User: The target is a DUF6265 domain-containing protein from Sphingomonadales.

Target sequence: MGKLAWLAGLALLAATPLAAQETRMAADGAPAPAATIAEAAWLIGSWSGSGIGGAEAHESWLAPSGDTMVGVFVQETAAGGIMFSEHMYLMEQDGSLVVKLKHFNPDLTGWEEKDGMITFRLIAAEPCALYFNALTYRCDGEGGMVVAVRMKSAKPEPQELVFRFRKTGR

Starting minibinder: MSRRERERRRERLRRIEELAKELARELKEGKSEDEVRERLLDEGIELLNVMEMLNSGTYVFELRDDGEIVTIIVKL

Folding the sequences together gives this model.
């Protein structure tokens, strides 16, 4: 009486997926990939979804003015007012793309100094995805978009904020 | 919610924002997350998470205060 033969199948269950991570960081010394504003055209339009603390968020991008797309972002409070907003440029620079932005309070006073801004440089482009250093834009099915930003934390695993959008105005 | 309750909540939130700004400075100066957690707990606030946007001086605090999730963004 012995039935010992069926252990091989369970070894295949040991392959677990790694936790998904939306943002990427630039490799030291890696050059920016060649890219033009045309690669961002899928972002044009208005998007709404959820953001920080599960509260609503909104993002819109205008069609290019020359080599620059101008955009805006709003994070709402739980009560539906403005927590903060952003004015954003996605633009060609040095044969590649960058995102630059400034943050504003609900009364339009700014967070950054007059000539200061936050800058994210492109590190990879794929069909329907733009990976900037610490910032990702990617399609999320038909009419969907994920935006994610890397955050610094004392925790050992990478931390990021993830915004999940659907295109509005179909 | 009554007017009095809304006023007390606004005052509490302003105090939490002031504390978060102080603690963000302390984190930037090298104080540990555990020390920050203890300071918040002394005020009855649970620290769920704290993060900084890379190299920006902007901190996001995720807190629980009086059973509610409170998200505070601090720019230093």
């Amino acid at each position: 009486m012995g039935k010992l033969a069926w252990l091989a199948g369970l070894a295949l269950l040991a392959a677990t997926p790694l936790a998904a991570q939306e943002t990427r960081m630039a490799a030291d010394g890696a050059p920016a990939p060649a890219a033009t504003i045309a690669e961002a055209a899928w972002l044009i339009g208005s998007w709404s979804g959820s953001g920080i603390g599960g509260a609503e968020a909104h993002e819109s991008w205008l069609a290019p003015s020359g080599d620059t797309m101008v955009g805006v972002f709003v994070q709402e409070t739980a009560a539906g007012g403005i927590m903060f907003s952003e004015h954003m440029y996605l633009m060609e620079q040095d044969g590649s793309l960058v995102v630059k932005l400034k943050h504003f309070n609900p009364d339009l006073t700014g967070w950054e100094e007059k000539d200061g801004m936050i800058t994210f440089r492109l590190i990879a482009a794929e069909p329907c995805a733009l990976y900037f250093n610490a910032l990702t834009y990617r399609c999320d099915g038909e009419g969907g978009m994920v935006v994610a930003v890397r955050m610094k934390s004392a925790k050992p695993e990478p931390q990021e904020l993830v915004f999940r959008f659907r295109k509005t105005g179909r | 919610m009554s007017r009095r309750e809304r006023e007390r909540r606004r005052e509490r939130l302003r105090r939490i924002e002031e504390l978060a700004k102080e603690l963000a400075r302390e984190l930037k100066e090298g104080k540990s997350e555990d020390e920050v957690r203890e300071r918040l707990l002394d005020e009855g606030i649970e620290l769920l998470n704290v993060m900084e946007m890379l190299n920006s001086g902007t901190y996001v605090f995720e807190l629980r205060d009086d059973g509610e999730i409170v998200t505070i963004i601090v720019k230093l």

Reply: Every structure and binding effect here is predicted by computer, not measured.

User: What if the binder has aspartate in place of Glu33, phenylalanine for Leu48, isoleucine for Val50 and glutamine for Glu52? Glu33 forms a salt bridge with target Lys155, Leu48 and Val50 only graze the target, and residue 52 hydrogen-bonds to target Lys152, backbone to backbone.

Reply: The variant ranks about level, so the starting design remains the template, the base for further mutations. Asp33 loses the salt bridge, while Gln52 keeps the backbone bond. New contacts, including binder Met53 against target Trp111, may offset the loss.

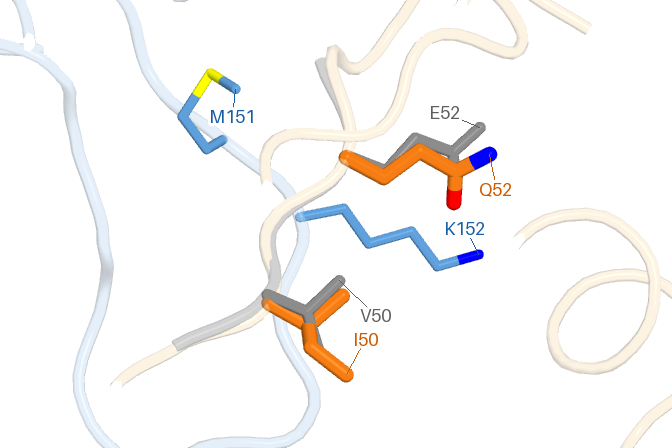
Binder Gln52 and Ile50 near target Met151 and Lys152, with old side chains gray, new ones orange and target residues blue. The close-ups each come from a single predicted structure, whose polar contacts are dashed; a bond that most other predictions lack is treated as absent in the text.

User: How about valine in place of Glu33, threonine for Met51, lysine for Met53 and phenylalanine for loop residue Leu54? Both strand methionines lie against target Met151.

Reply: This is a far poorer predicted binder, with no reliable pose. Putting charged lysine against nonpolar Met151 could be costly, though any of the four may contribute.

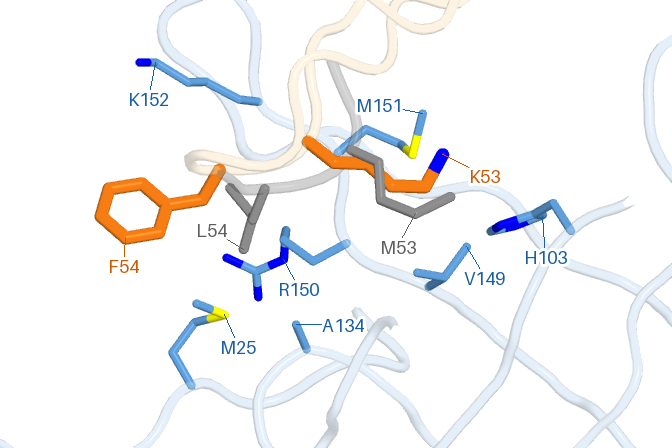
Binder Lys53 and Phe54, overlaid on the earlier pose, near target His103, Arg150 and Met151.

User: And serine in place of Val50, arginine for Met51, phenylalanine for Leu54 and glutamine for Ser56? Of these, only Met51 makes firm contact, with target Met151 and Gln159.

Reply: It ranks far lower, and its placement is uncertain. Arginine's bulk and charge may not suit the surface around target Met151.

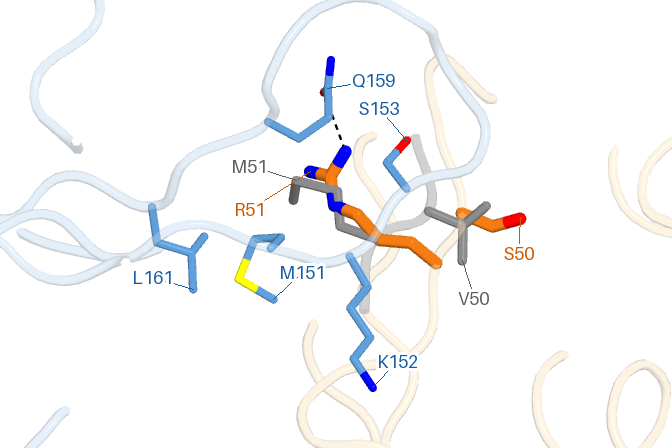
Binder Arg51 and Ser50 near target Met151, Ser153 and Gln159.

User: What about just phenylalanine in place of Met51, which rests on target Met151 and Gln159?

Reply: That is predicted to weaken binding. Phe51 touches target Met151 and Leu161 but leaves Gln159, and binder Asn49 loses its hydrogen bond to Gln159 too. The rigid ring probably crowds this spot.

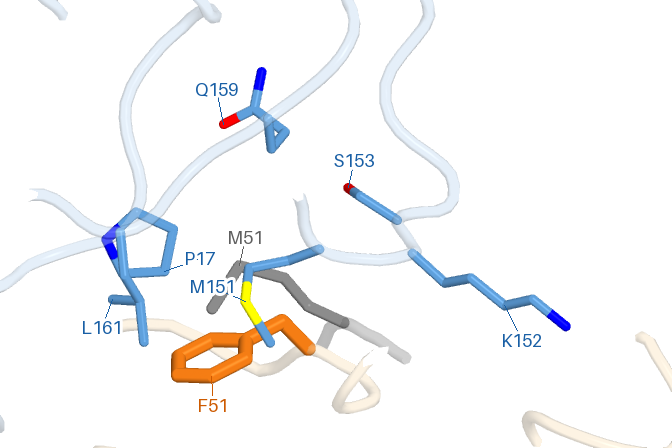
Binder Phe51 near target Met151, Gln159 and Leu161.

User: Suppose we put valine in place of Leu48, leucine for Asn49, tyrosine for Glu52 and threonine for Ser56? Asn49 hydrogen-bonds to target Lys155 and Gln159.

Reply: The variant ranks much lower and finds no convincing pose. Leucine's side chain cannot make those hydrogen bonds, which may be part of the reason.

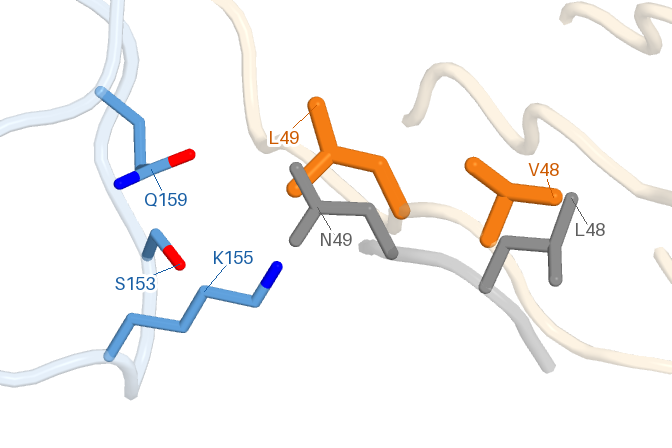
Binder Leu49 and Val48 near target Lys155 and Gln159.

User: On the third strand, what about glutamine in place of Ile69 and isoleucine for Thr71? Ile69 has no lasting contact, and Thr71 touches target Ile52.

Reply: The pair is predicted to strengthen binding and becomes the template. Gln69 hydrogen-bonds to the backbone of target Gly53, while Ile71 covers target Ile52, Gly53 and Met83. Either the new bond or the broader hydrophobic packing could be responsible.

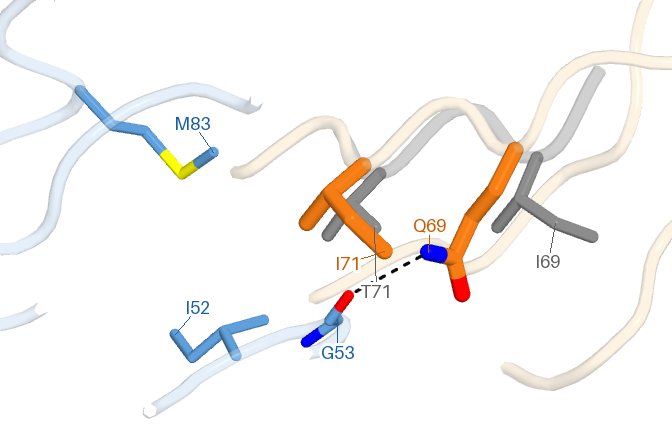
Binder Ile71 and Gln69 near target Ile52, Gly53 and Met83.

User: What of aspartate in place of Glu33, the partner of target Lys155, with serine for Val50, which brushes target Ser153?

Reply: It ranks far lower. The shorter Asp33 touches target Ala154 and makes no salt bridge. Since an earlier variant tolerated Asp33, suspicion falls on Ser50: serine favors a strand less than valine does.

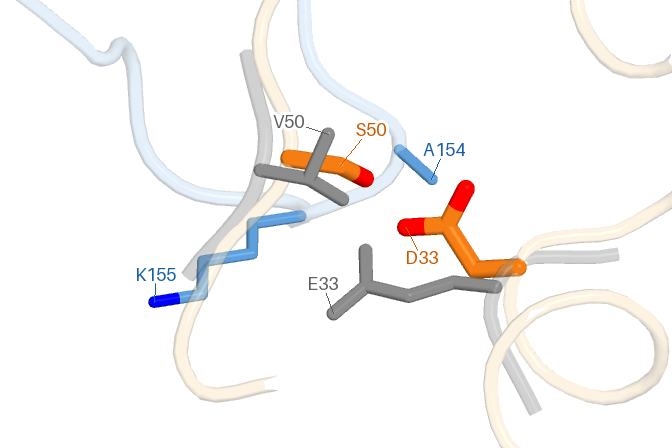
Binder Asp33 and Ser50, with target Ala154 and Lys155.

User: How about lysine in place of Glu52, glutamine for Met53, glycine for Asn55 and threonine for Ile71? Asn55 hydrogen-bonds to target Lys152, and Ile71 spans target Ile52, Gly53 and Met83.

Reply: This is a poorer predicted binder. Thr71 keeps only target Ile52, Gly55 drops the hydrogen bond, and target Lys155 loses its bonds to binder Glu33 and Asn49. The cost may be shared among these losses.

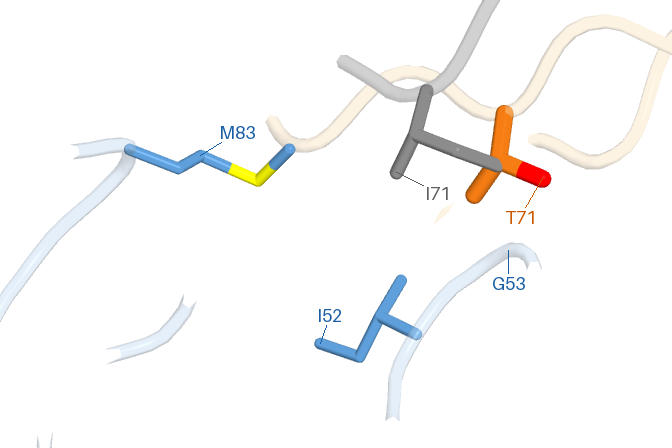
Binder Thr71 near target Ile52, Gly53 and Met83.

User: And glycine in place of Asn49, glutamine for Glu52, tryptophan for Met53 and valine for Ile73? Met53 touches target Met151, and Ile73 touches target Met83, Phe84 and Trp111.

Reply: The variant ranks much lower. Trp53 reaches target Phe84 and Trp111, but Val73 loses both, and Gly49 makes neither of asparagine's hydrogen bonds. The added aromatic packing apparently cannot compensate.

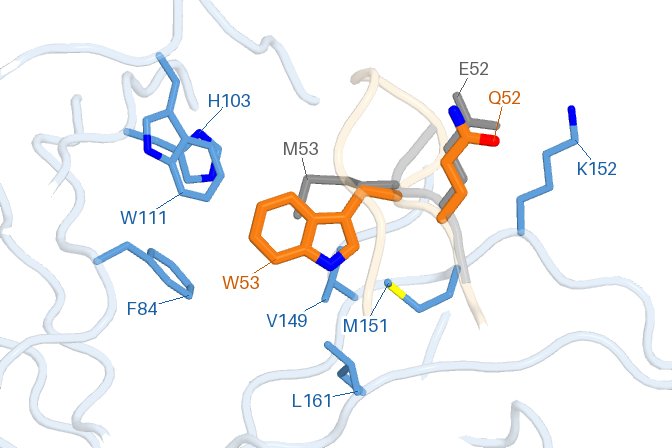
Binder Trp53 and Gln52 near target Phe84, Trp111, Met151 and Lys152.

User: What if we put tyrosine in place of Glu33, leucine for Asn49, isoleucine for Met51 and asparagine for Lys75? The first two hold target Lys155, Met51 meets target Met151, and Lys75 lies on target Trp111.

Reply: It is a far poorer predicted binder, without a dependable pose. Removing both polar partners of Lys155 is a plausible cause.

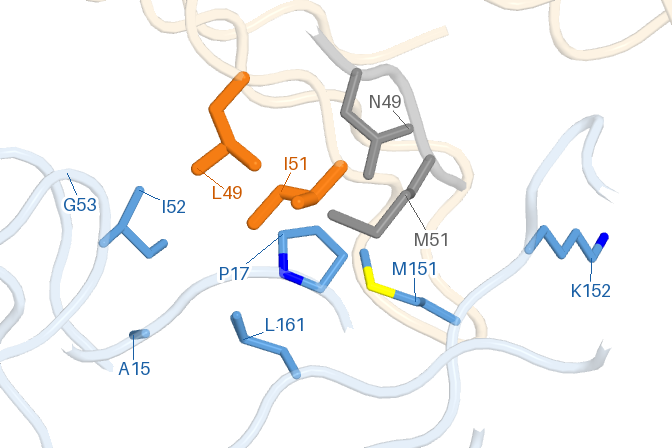
Binder Ile51 and Leu49, with target Met151, Lys152 and Leu161.

User: Consider glutamate in place of Leu54, serine for Thr58, valine for Ile71 and lysine for Ile73. Leu54 touches target Ala134, Thr58 touches target Trp111, and both isoleucines meet target Met83.

Reply: That ranks far lower, with no trustworthy pose. Lys73 would bring a charge into the hydrophobic patch of target Met83, Phe84 and Trp111, which may explain part of the drop.

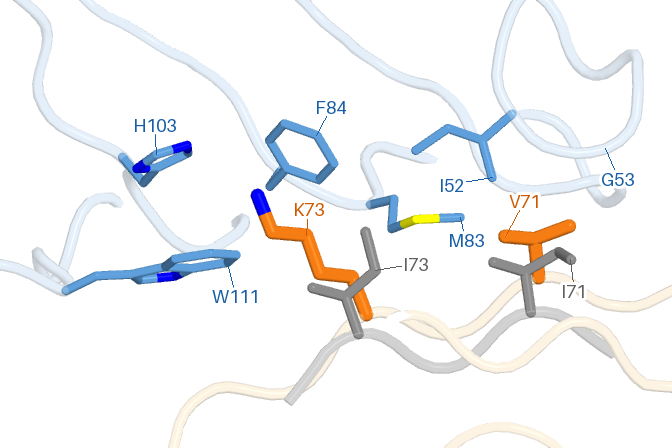
Binder Lys73 and Val71 near target Met83, Phe84 and Trp111.

User: What about glycine in place of Leu47, phenylalanine for Met51, alanine for Gln69 and threonine for Ile71? Leu47 has no regular target contact, Met51 meets target Met151, and the other two engage target Gly53.

Reply: Binding is predicted to weaken greatly, and the pose is unresolved. The variant removes both residues of the earlier gain and repeats the unfavorable Phe51, so several costs probably combine.

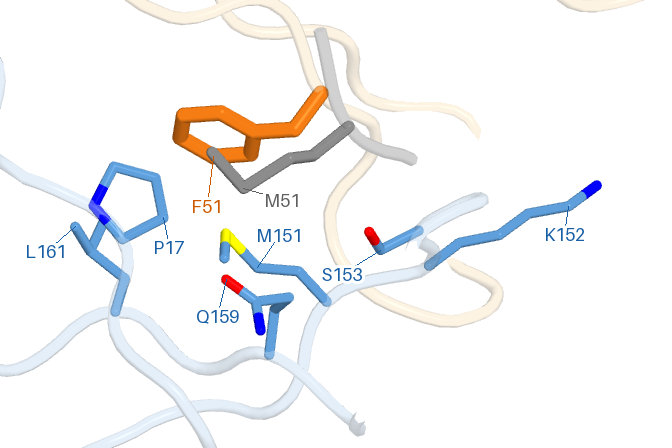
Binder Phe51 beside target Met151, Gln159 and Leu161.

User: And lysine in place of Glu52, glutamine for Leu54, threonine for Val60 and valine for Ile73? Glu52 pairs with target Lys152, Val60 skims target Met151, and Ile73 sits on the Trp111 patch.

Reply: It ranks much lower and has no clear pose. Reduced hydrophobic contact, or repulsion between binder Lys52 and target Lys152, could contribute.

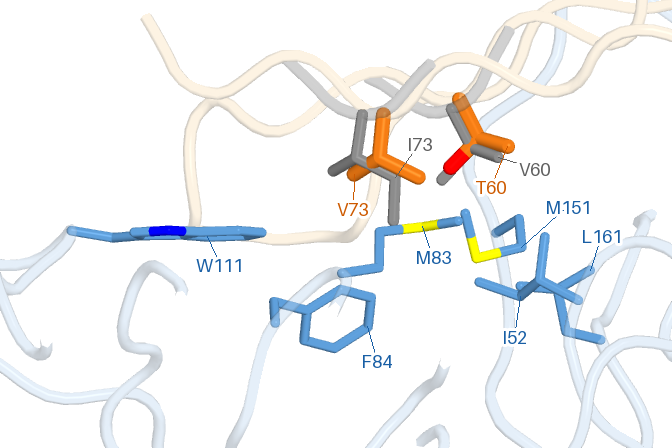
Binder Val73 and Thr60 near target Met83, Trp111 and Met151.

User: What does glutamine in place of Glu52 do alone? Glu52 holds target Lys152 through its backbone.

Reply: It makes a better predicted binder, which becomes the template. Gln52 keeps the backbone bond and also lies against Lys152, while binder Leu54 gains contact with target Arg150 and Lys152. Closer packing along this edge seems to matter more than a negative charge, even though binder Ile73 loses target Phe84.

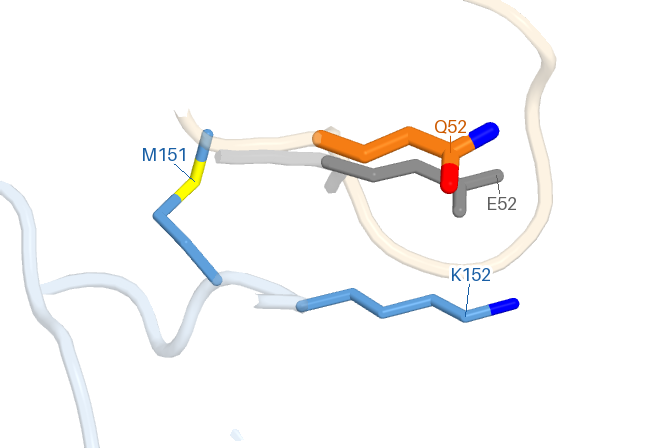
Binder Gln52 beside target Met151 and Lys152.

User: How about glutamine in place of Glu33, isoleucine for Val50, lysine for Met53 and isoleucine for Leu54? Glu33 pairs with target Lys155, Met53 touches target Trp111 and Met151, and Leu54 lines target Arg150 through Lys152.

Reply: The variant ranks far lower, with no credible pose. As before, Lys53 would face nonpolar side chains, and Gln33 cannot form a salt bridge. Their separate effects are unknown.

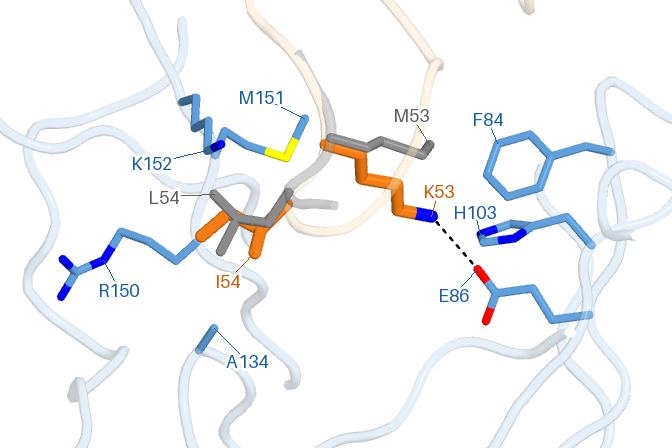
Binder Ile54 and Lys53 near target Phe84, Arg150 and Met151.

User: What about valine in place of both Met51 and Ile73? Met51 contacts target Met151, Gln159 and Leu161, and Ile73 contacts target Met83 and Trp111.

Reply: This is a much poorer predicted binder. Val51 loses target Leu161, Val73 loses Trp111, and binder Gln69 no longer bonds to target Gly53. Every variant with Val73 ranks far lower, suggesting that valine is too short there, though it never appears alone.

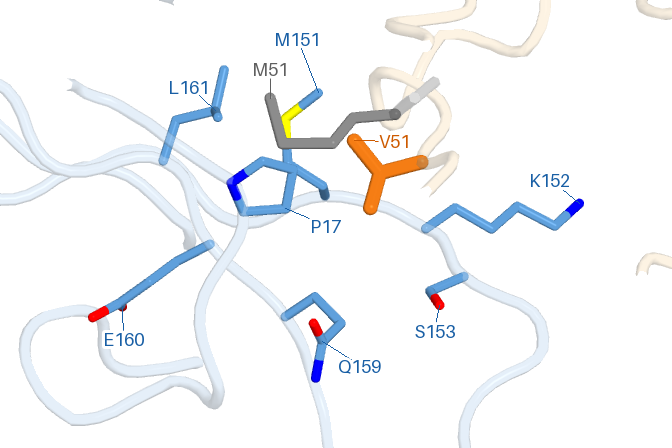
Binder Val51 near target Met151, Gln159 and Leu161.

User: Suppose we put valine in place of Ile45, lysine for Leu48, isoleucine for Leu54 and asparagine for Lys75? The first two make no consistent contact, Leu54 lines target Arg150 through Lys152, and Lys75 touches target Trp111.

Reply: It ranks higher and becomes the template. Ile54 adds target Met25, Asn75 still touches Trp111, and binder Ile73 regains target Phe84. Broader packing may help, but no single mutation can take the credit.

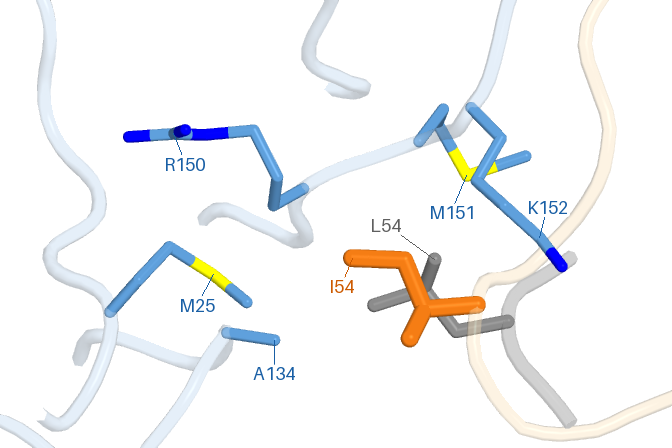
Binder Ile54 near target Met25, Arg150, Met151 and Lys152.

User: And threonine in place of Met51, glycine for Asn55, alanine for Thr58 and lysine for Asn75? Met51 meets target Met151, Gln159 and Leu161, Asn55 grazes target Ile118, and the other two touch target Trp111.

Reply: These are predicted to strengthen binding and are kept. Thr51 retains target Met151 and Gln159, while Ala58 and Lys75 stay on Trp111. Binder Met53 and Ser56 now reach Trp111 too, and Met53 adds target Phe84. Smaller side chains may let the loop settle closer.

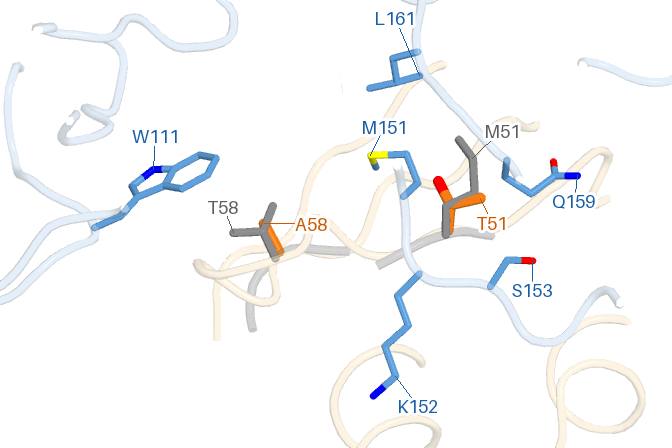
Binder Thr51 and Ala58 near target Trp111, Met151 and Gln159.

User: Which design is best overall?

Reply: That last variant, which ranks far above the start and has a confidently predicted interface: MSRRERERRRERLRRIEELAKELARELKEGKSEDEVRERLLDEGVELKNVTQMIGSGAYVFELRDDGEQVIIIVKL

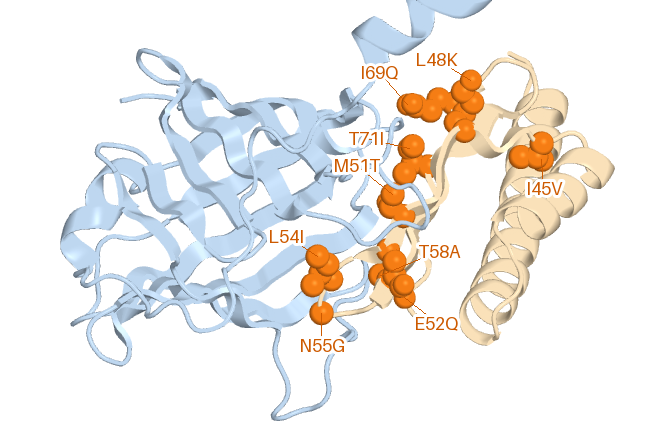
The final complex, with the target pale blue, the binder pale orange and side chains that differ from the start as orange spheres.

User: What does this target want from a binder?

Reply: The predictions favor hydrophobic cover for target Met83, Phe84, Trp111 and Met151, supplied by binder Met53, Ile71 and Ile73, with Ser56, Ala58 and Lys75 also surrounding Trp111. They favor a strand paired with the backbone of target Lys152, carrying glutamine at 52, threonine or methionine at 51, and an aliphatic residue just beyond it at 54. Polar contacts complete the interface: binder Glu33 with target Lys155, Asn49 with target Lys155 and Gln159, and Gln69 with the backbone of target Gly53.

They disfavor phenylalanine at 51. Less certainly, because these mutations only come in combinations, they argue against replacing Asn49, serine at 50, lysine at 52, 53 or 73, and shortening Ile73.